Substitutions in an antibody Fv against a Providencia helix-turn-helix protein

The target, which may be one domain of the full protein: MMKNREINIRFGMYVQYMRKHKGISGAEFARRLNVSQQQVSRYEKGVTTVNLLMMEKIINALELRWDEFIHQIIYAESPSWLRVRSRTVERKIPMNNQH

The starting Fv: VH: QVQLVQSGAEVKKPGASVKVSCKASGYTFTNYGMSWVRQAPGQGLEWMGVIFSSGSTKYAQKLQGRVTMTTDTSTSTAYMELRSLRSDDTAVYYCARSTFNSFSVWGQGTTVTVSS VL: DIQMTQSPSSLSASVGDRVTITCRASEDIGRFLSWYQQKPGKAPKLLIYAAELRATGVPSRFSGSGSGTDFTLTISSLQPEDFATYYCQQGYELTTFGQGTKLEIK

This is the structural model for those sequences.
Amino acid sequence: MMKNREINIRFGMYVQYMRKHKGISGAEFARRLNVSQQQVSRYEKGVTTVNLLMMEKIINALELRWDEFIHQIIYAESPSWLRVRSRTVERKIPMNNQH
Amino acid sequence: QVQLVQSGAEVKKPGASVKVSCKASGYTFTNYGMSWVRQAPGQGLEWMGVIFSSGSTKYAQKLQGRVTMTTDTSTSTAYMELRSLRSDDTAVYYCARSTFNSFSVWGQGTTVTVSS
Amino acid sequence: DIQMTQSPSSLSASVGDRVTITCRASEDIGRFLSWYQQKPGKAPKLLIYAAELRATGVPSRFSGSGSGTDFTLTISSLQPEDFATYYCQQGYELTTFGQGTKLEIK
């Protein structure tokens, strides 16, 4: 089974989730990307493969952080085949005023 | 061990308000939205609304005007307040962490009983 | 509002049976469909998200399929612990749950 389909679906769902999280309409998001609302829908449904340049445009248009994107798409709630590398390099992040 | 722990059961009279808390642990609270879902006795699940970490909210239209969802990021706690209670608001109220427009982690539920 | 209709409302089956539950959306929701299992007195548990992806720790006998408006949850070999109520949920535009399917084991 091709794993690329799962990643496209997770990316599209994350993009829509974060767009709604930030209160950005589909029409406004389309305007920021200079694409149609139909194309925004295709990205968010995961039916269009997104290259690195468009991925960067989407991340910038929604003012997302690359580290959160990588965590949410690659590592969070992911199948085991996606999580191997994060376990070997994960570091404890200090919690200010919580220690 | 991601966990959502809710406040205890409540008994209320019609016309009163209830505020249920949901304390999160084991994850970065501000990376996820929090939804509230209720279930009347013997009935299905009913989505009530969501609060995003930005403070933005979306409520089910049926509840618009009666519900307020808030968060306190310093305590990693979400709150749902339902006002002008009616007997048909008797239900178990769940908080649920939203992941990819799905609910990956659920609280244990809070029973709210509205009776005269 | 996007309406979600589950079928059947209830069913009885034996251990080892293959069980299929369907969910229909009133409009195209892509793959923004999740399935939950709820046992009496417990919170729901996420089984499937994105129509076909198993949540962490969910046994492989659970599978989801579909896109657009028609979705299916399949349990390939029913186990005694699978006695529960199952819900579908769309996450495309706000959120709506199906009415539930009660699975009783004979």

The site is a mostly helical surface, running from target R5 to H21 and from H71 to about R83. At the start, heavy F100 in CDR-H3 lies against target R10, M13, Y14 and Q72, and light F32 covers M13 and Q16. Salt bridges join heavy R97 to target E77 and light E52 to target R5. Residues marked heavy or light are the antibody's, all others are the target's, and numbering is sequential along each chain. Every structure and binding effect here is computed, not measured.

Heavy G33R/F100Y makes the modelled interaction much weaker than at the start. Heavy G33, in CDR-H1, has no lasting target contact, and the mutant cannot be placed reliably. A long, charged arginine may not fit where glycine sits, but this pair alone cannot assign blame.

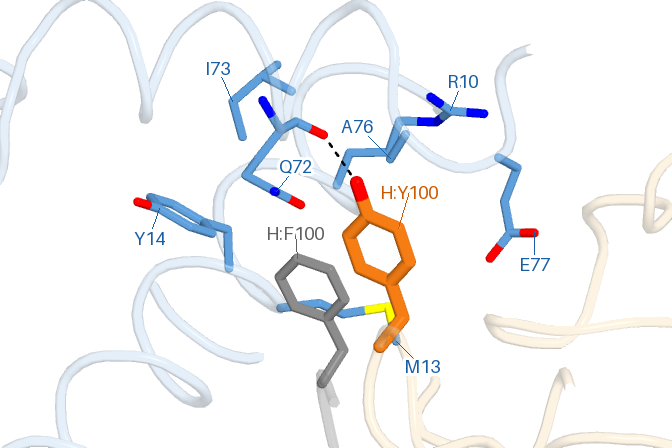
Heavy F100Y near target R10, M13, Y14 and Q72, with the old side chain gray, the new one orange and the target blue. Each close-up shows one of several predicted models, with close polar atoms joined by dashes; some don't hold up in repeat predictions, and the text doesn't count them.

With heavy S98R and light Y49A together, the modelled interaction is also far weaker. Heavy S98 in CDR-H3 has no steady contact, whereas light Y49, a framework residue, hydrogen bonds to R10. Alanine cannot make that bond, and arginine adds bulk and charge to the loop. Either could be responsible, and there is no trustworthy pose to check.

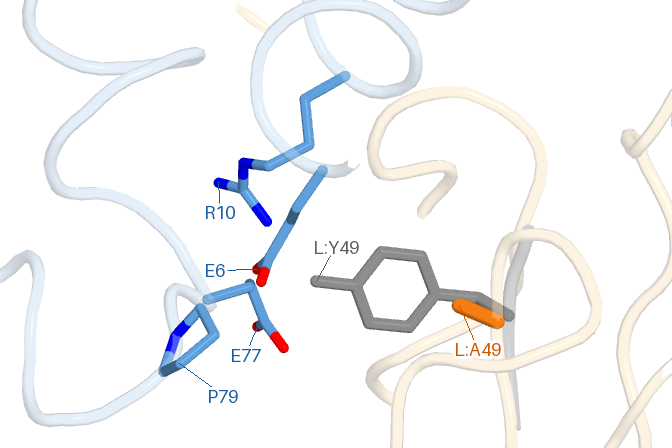
Light Y49A, laid onto the earlier pose, near target E6 and R10.

Heavy F100A weakens the modelled interaction. No dependable pose emerges, but a methyl group cannot fill the space the ring occupies among R10, M13, Y14 and Q72, so lost packing is the likely cause.

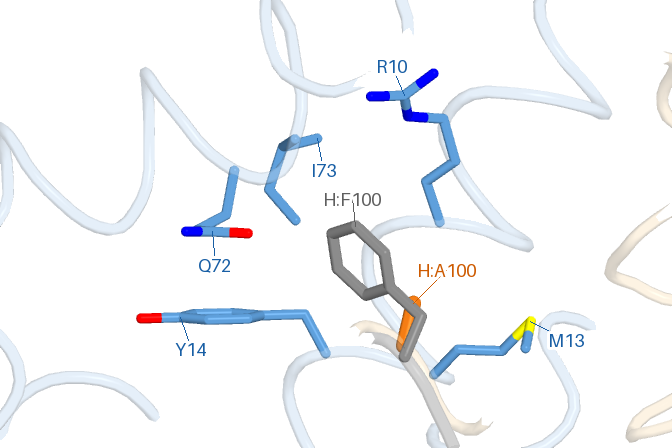
Heavy F100A with target R10, M13, Y14 and Q72.

Heavy F100Y on its own leaves the modelled interaction about the same. Tyrosine keeps the ring's contacts and adds a hydrogen bond to the backbone of Q72, perhaps only repaying the cost of taking its hydroxyl out of water. It is not kept, but its tolerance points to heavy G33R as the trouble in the first mutant.

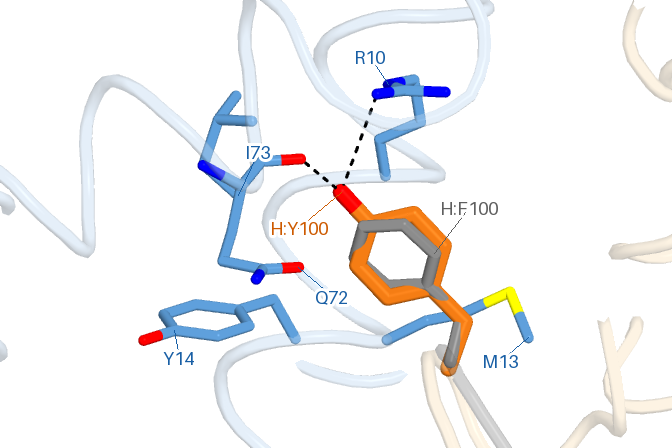
Heavy F100Y beside target R10, M13, Y14 and Q72.

For heavy Y32R/T99S, the modelled interaction gets weaker. Heavy Y32 in CDR-H1 grazes H71, Q72 and A76, and heavy T99 in CDR-H3 rests against E77. The mutant trades a ring for a flexible cation and removes a methyl group, but its placement is too uncertain to show which matters.

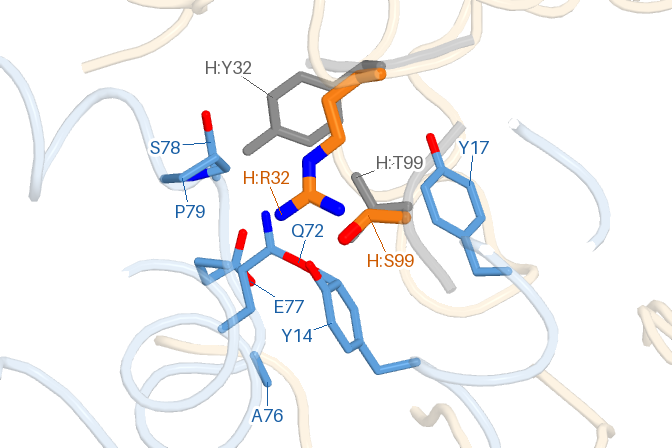
Heavy Y32R/T99S near target Q72, A76 and E77.

Light E52K reverses a charge in CDR-L2, and the modelled interaction is essentially unchanged. The salt bridge to R5 gives way to one with E6 as the pose shifts. Light R31 also pairs with E6, light Y92 hydrogen bonds to S41, and the heavy S98 backbone bonds to Y17, while light L53 leaves E6. With opposite charges side by side, this part of the target seems able to accommodate either sign.

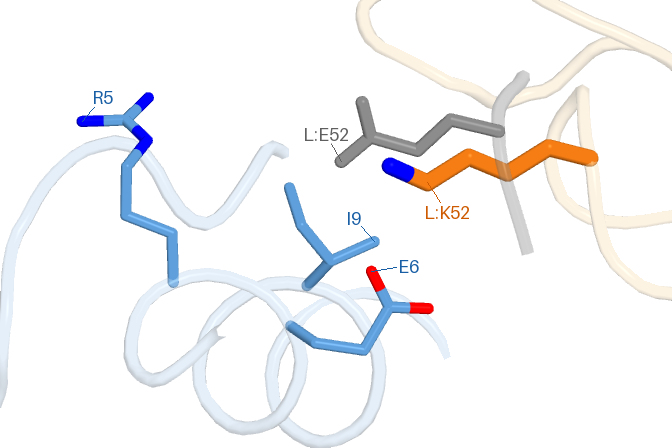
Light E52K with target R5, E6 and I9.

Heavy S54D/F100L gives a weaker modelled interaction. Heavy S54 in CDR-H2 has no regular partner, and the mutant has no reliable pose. Leucine is hydrophobic but lacks the flat ring that meets M13 and Y14, which would fit the alanine result, although the new aspartate could also contribute.

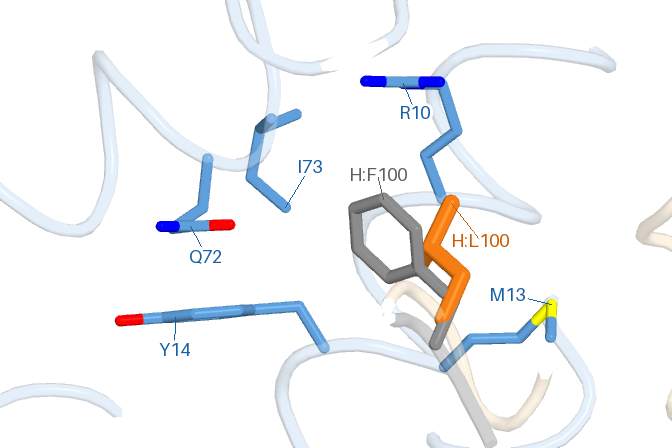
Heavy F100L, laid onto the earlier pose, among target R10, M13, Y14 and Q72.

Light D28Y makes no real difference to the modelled interaction. The CDR-L1 aspartate has no steady contact, while tyrosine hydrogen bonds to Q16 and leans on K20. These contacts come in a different pose, so they cannot simply be added to the original ones.

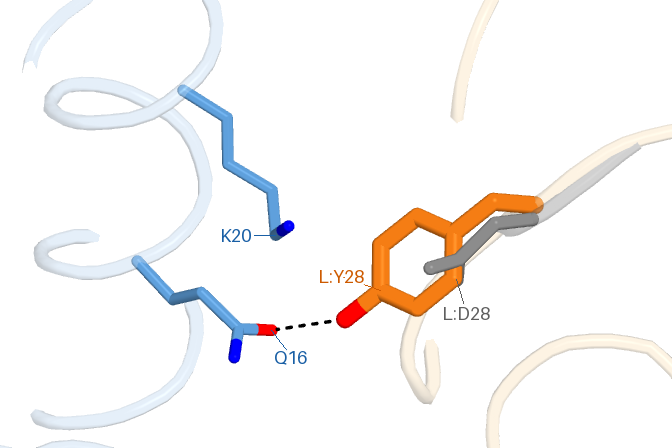
Light D28Y by target Q16 and K20, with the old binder laid onto the new pose.

Combining heavy N101S with light Y92F leaves the modelled interaction level. In CDR-H3, heavy N101 brushes M13 and Y17, and serine brushes only M13. In CDR-L3, light Y92 skims Q16 and K20, and phenylalanine settles more closely against K20. Both changes may be minor, or they may cancel.

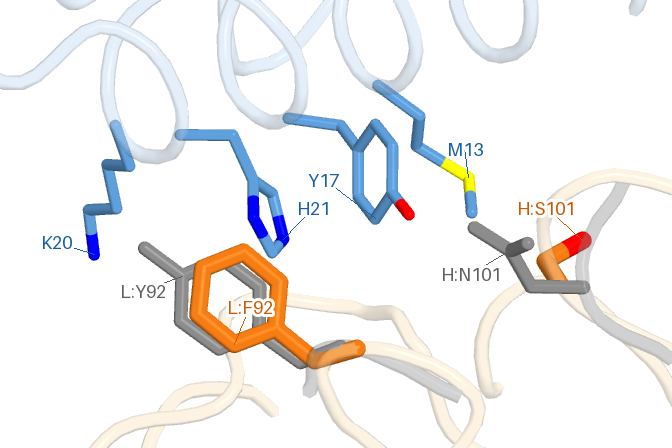
Light Y92F and heavy N101S near target M13, Y17 and K20, with the old binder laid onto the new pose.

After light Y92L, the modelled interaction is again similar. Leucine also lies against K20, whose long hydrocarbon stem can suit a nonpolar neighbor, so a ring appears optional here. The pose shifts, bringing light R31 onto M13 and taking heavy F100 off R10.

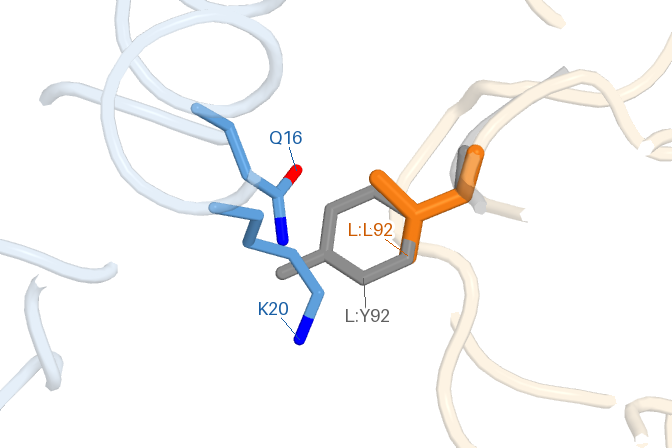
Light Y92L by target Q16 and K20, with the old binder laid onto the new pose.

The modelled interaction also holds steady with heavy R97L. This CDR-H3 substitution gives up the E77 salt bridge for a slight touch on L82. In the shifted pose, the heavy T30 backbone hydrogen bonds to H21, heavy Y32 meets Y17 and heavy S54 meets K22, which may make up for the loss.

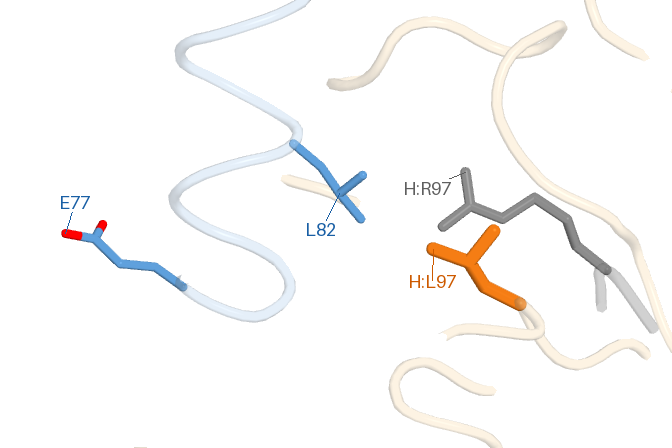
Heavy R97L with target E77 and L82.

Heavy G33S neither strengthens nor weakens the modelled interaction appreciably. Serine gains a hydrogen bond to Y17 where glycine has no steady contact, so there seems to be room for a small side chain. The starting design is still the running best.

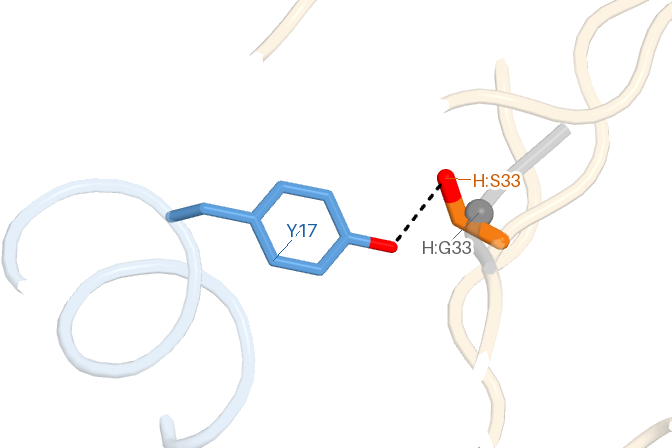
Heavy G33S next to target Y17.

With light E52D, the modelled interaction gets stronger, and this mutant becomes the running best. Aspartate keeps the R5 salt bridge with a side chain one carbon shorter. The pose shifts, heavy N101 closes onto M13, and light T56 hydrogen bonds to the backbone of S78. Since glutamate and lysine also form salt bridges here, the gain probably comes from how the shorter link seats the Fv.

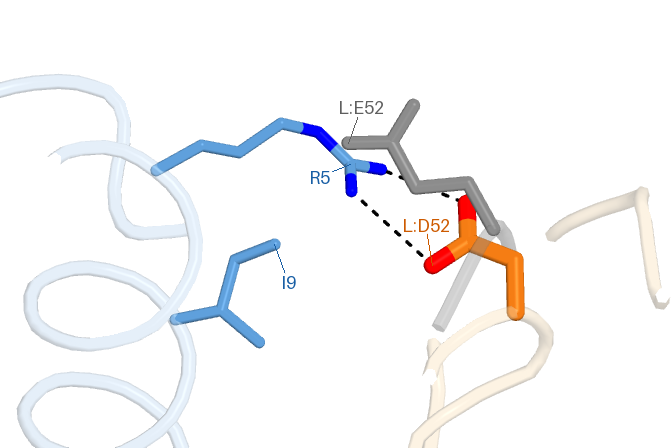
Light E52D with target R5 and I9.

Adding heavy F100Y and light G91N to that design makes the modelled interaction much stronger, and both are carried forward. In the light E52D background, heavy F100 contacts R10, M13, Y14 and Y17. Tyrosine keeps these, reaches Q72 and hydrogen bonds to its backbone. Light N91 in CDR-L3 just grazes Y17, where glycine has no lasting contact, and heavy N101 loses its packing against M13. Heavy F100Y was neutral in the starting design and light G91N is never tested alone, so neither can take sole credit.

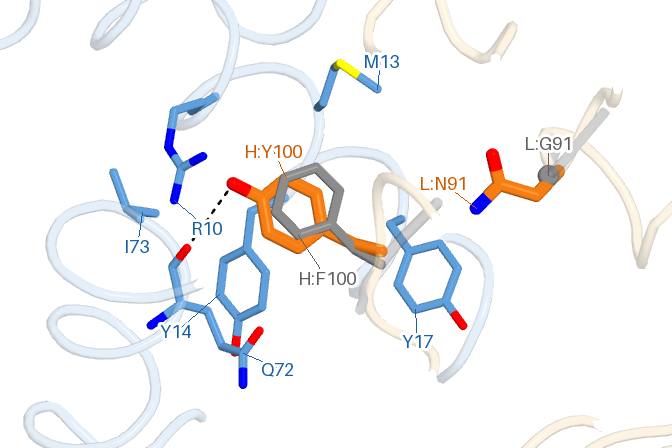
Heavy F100Y and light G91N among target R10, M13, Y14, Y17 and Q72.

Light F32Y makes the modelled interaction far weaker than the running best, and is dropped. The CDR-L1 phenylalanine lies across M13, Q16 and Y17. Tyrosine stays against M13 and Q16 and hydrogen bonds to Q16 and the M13 backbone, but loses Y17. Elsewhere, heavy T99 comes off E77 and light T56 no longer presses against R83. Making room for the hydroxyl may disturb a close fit, at a cost the new bonds do not cover.

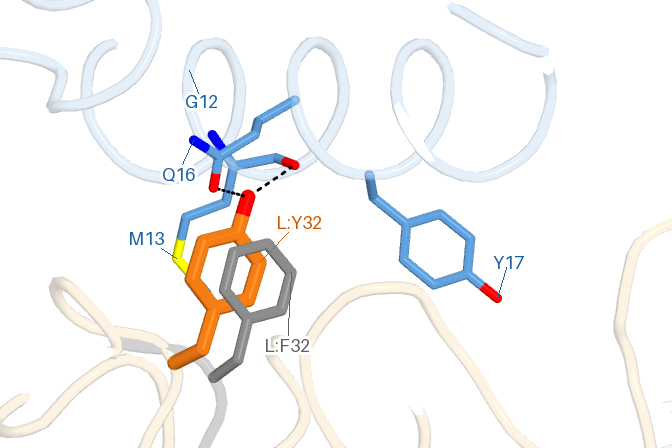
Light F32Y with target M13, Q16 and Y17.

Under heavy N31T, the modelled interaction stays much as it is, and the running best stands. This CDR-H1 position keeps its backbone hydrogen bond to Q72, which needs no particular side chain, and loses its contact with H71, apparently at little cost.

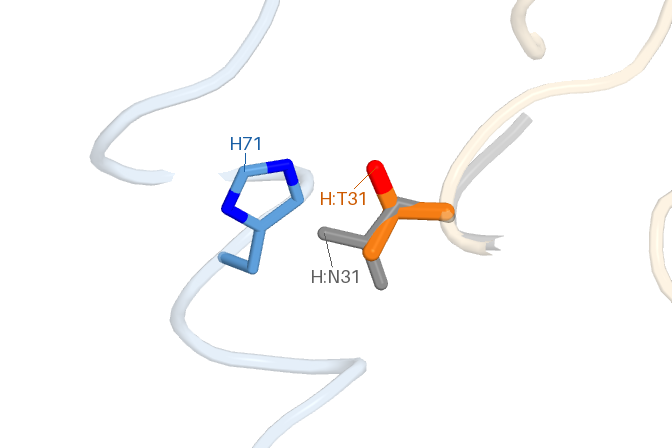
Heavy N31T beside target H71.

The best design overall carries heavy F100Y and light E52D/G91N. Its modelled interaction is far stronger than the starting one, with moderate confidence in the predicted interface.

Its sequence: VH: QVQLVQSGAEVKKPGASVKVSCKASGYTFTNYGMSWVRQAPGQGLEWMGVIFSSGSTKYAQKLQGRVTMTTDTSTSTAYMELRSLRSDDTAVYYCARSTYNSFSVWGQGTTVTVSS VL: DIQMTQSPSSLSASVGDRVTITCRASEDIGRFLSWYQQKPGKAPKLLIYAADLRATGVPSRFSGSGSGTDFTLTISSLQPEDFATYYCQQNYELTTFGQGTKLEIK

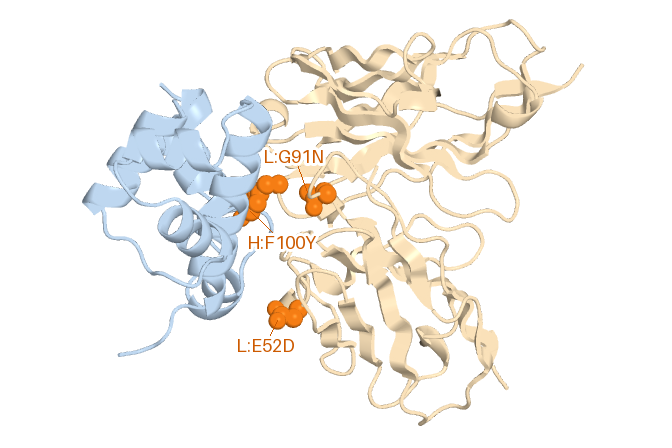
The whole final complex, target pale blue and binder pale orange, with side chains that differ from the start as orange spheres.

For this target, the predictions favor aromatic rings around M13 and Y17. Heavy 100 should be aromatic, with tyrosine reaching the Q72 backbone in the best design, where it accompanies light N91. Light 32 does better as phenylalanine than as tyrosine, and light 52 does best as a short acid facing R5. Light Y49, which hydrogen bonds to E6 and R10 in the best design, is prudent to keep, though it was only changed in a pair.

There appears to be more freedom at heavy 31 and 97 and light 28 and 92. The predictions argue against shrinking heavy 100, and more tentatively against arginine at heavy 32, 33 or 98, each tested only with a second substitution. They also caution against chasing hydrogen bonds: on this surface, a new one often brings no predicted gain and can come with a poorer fit.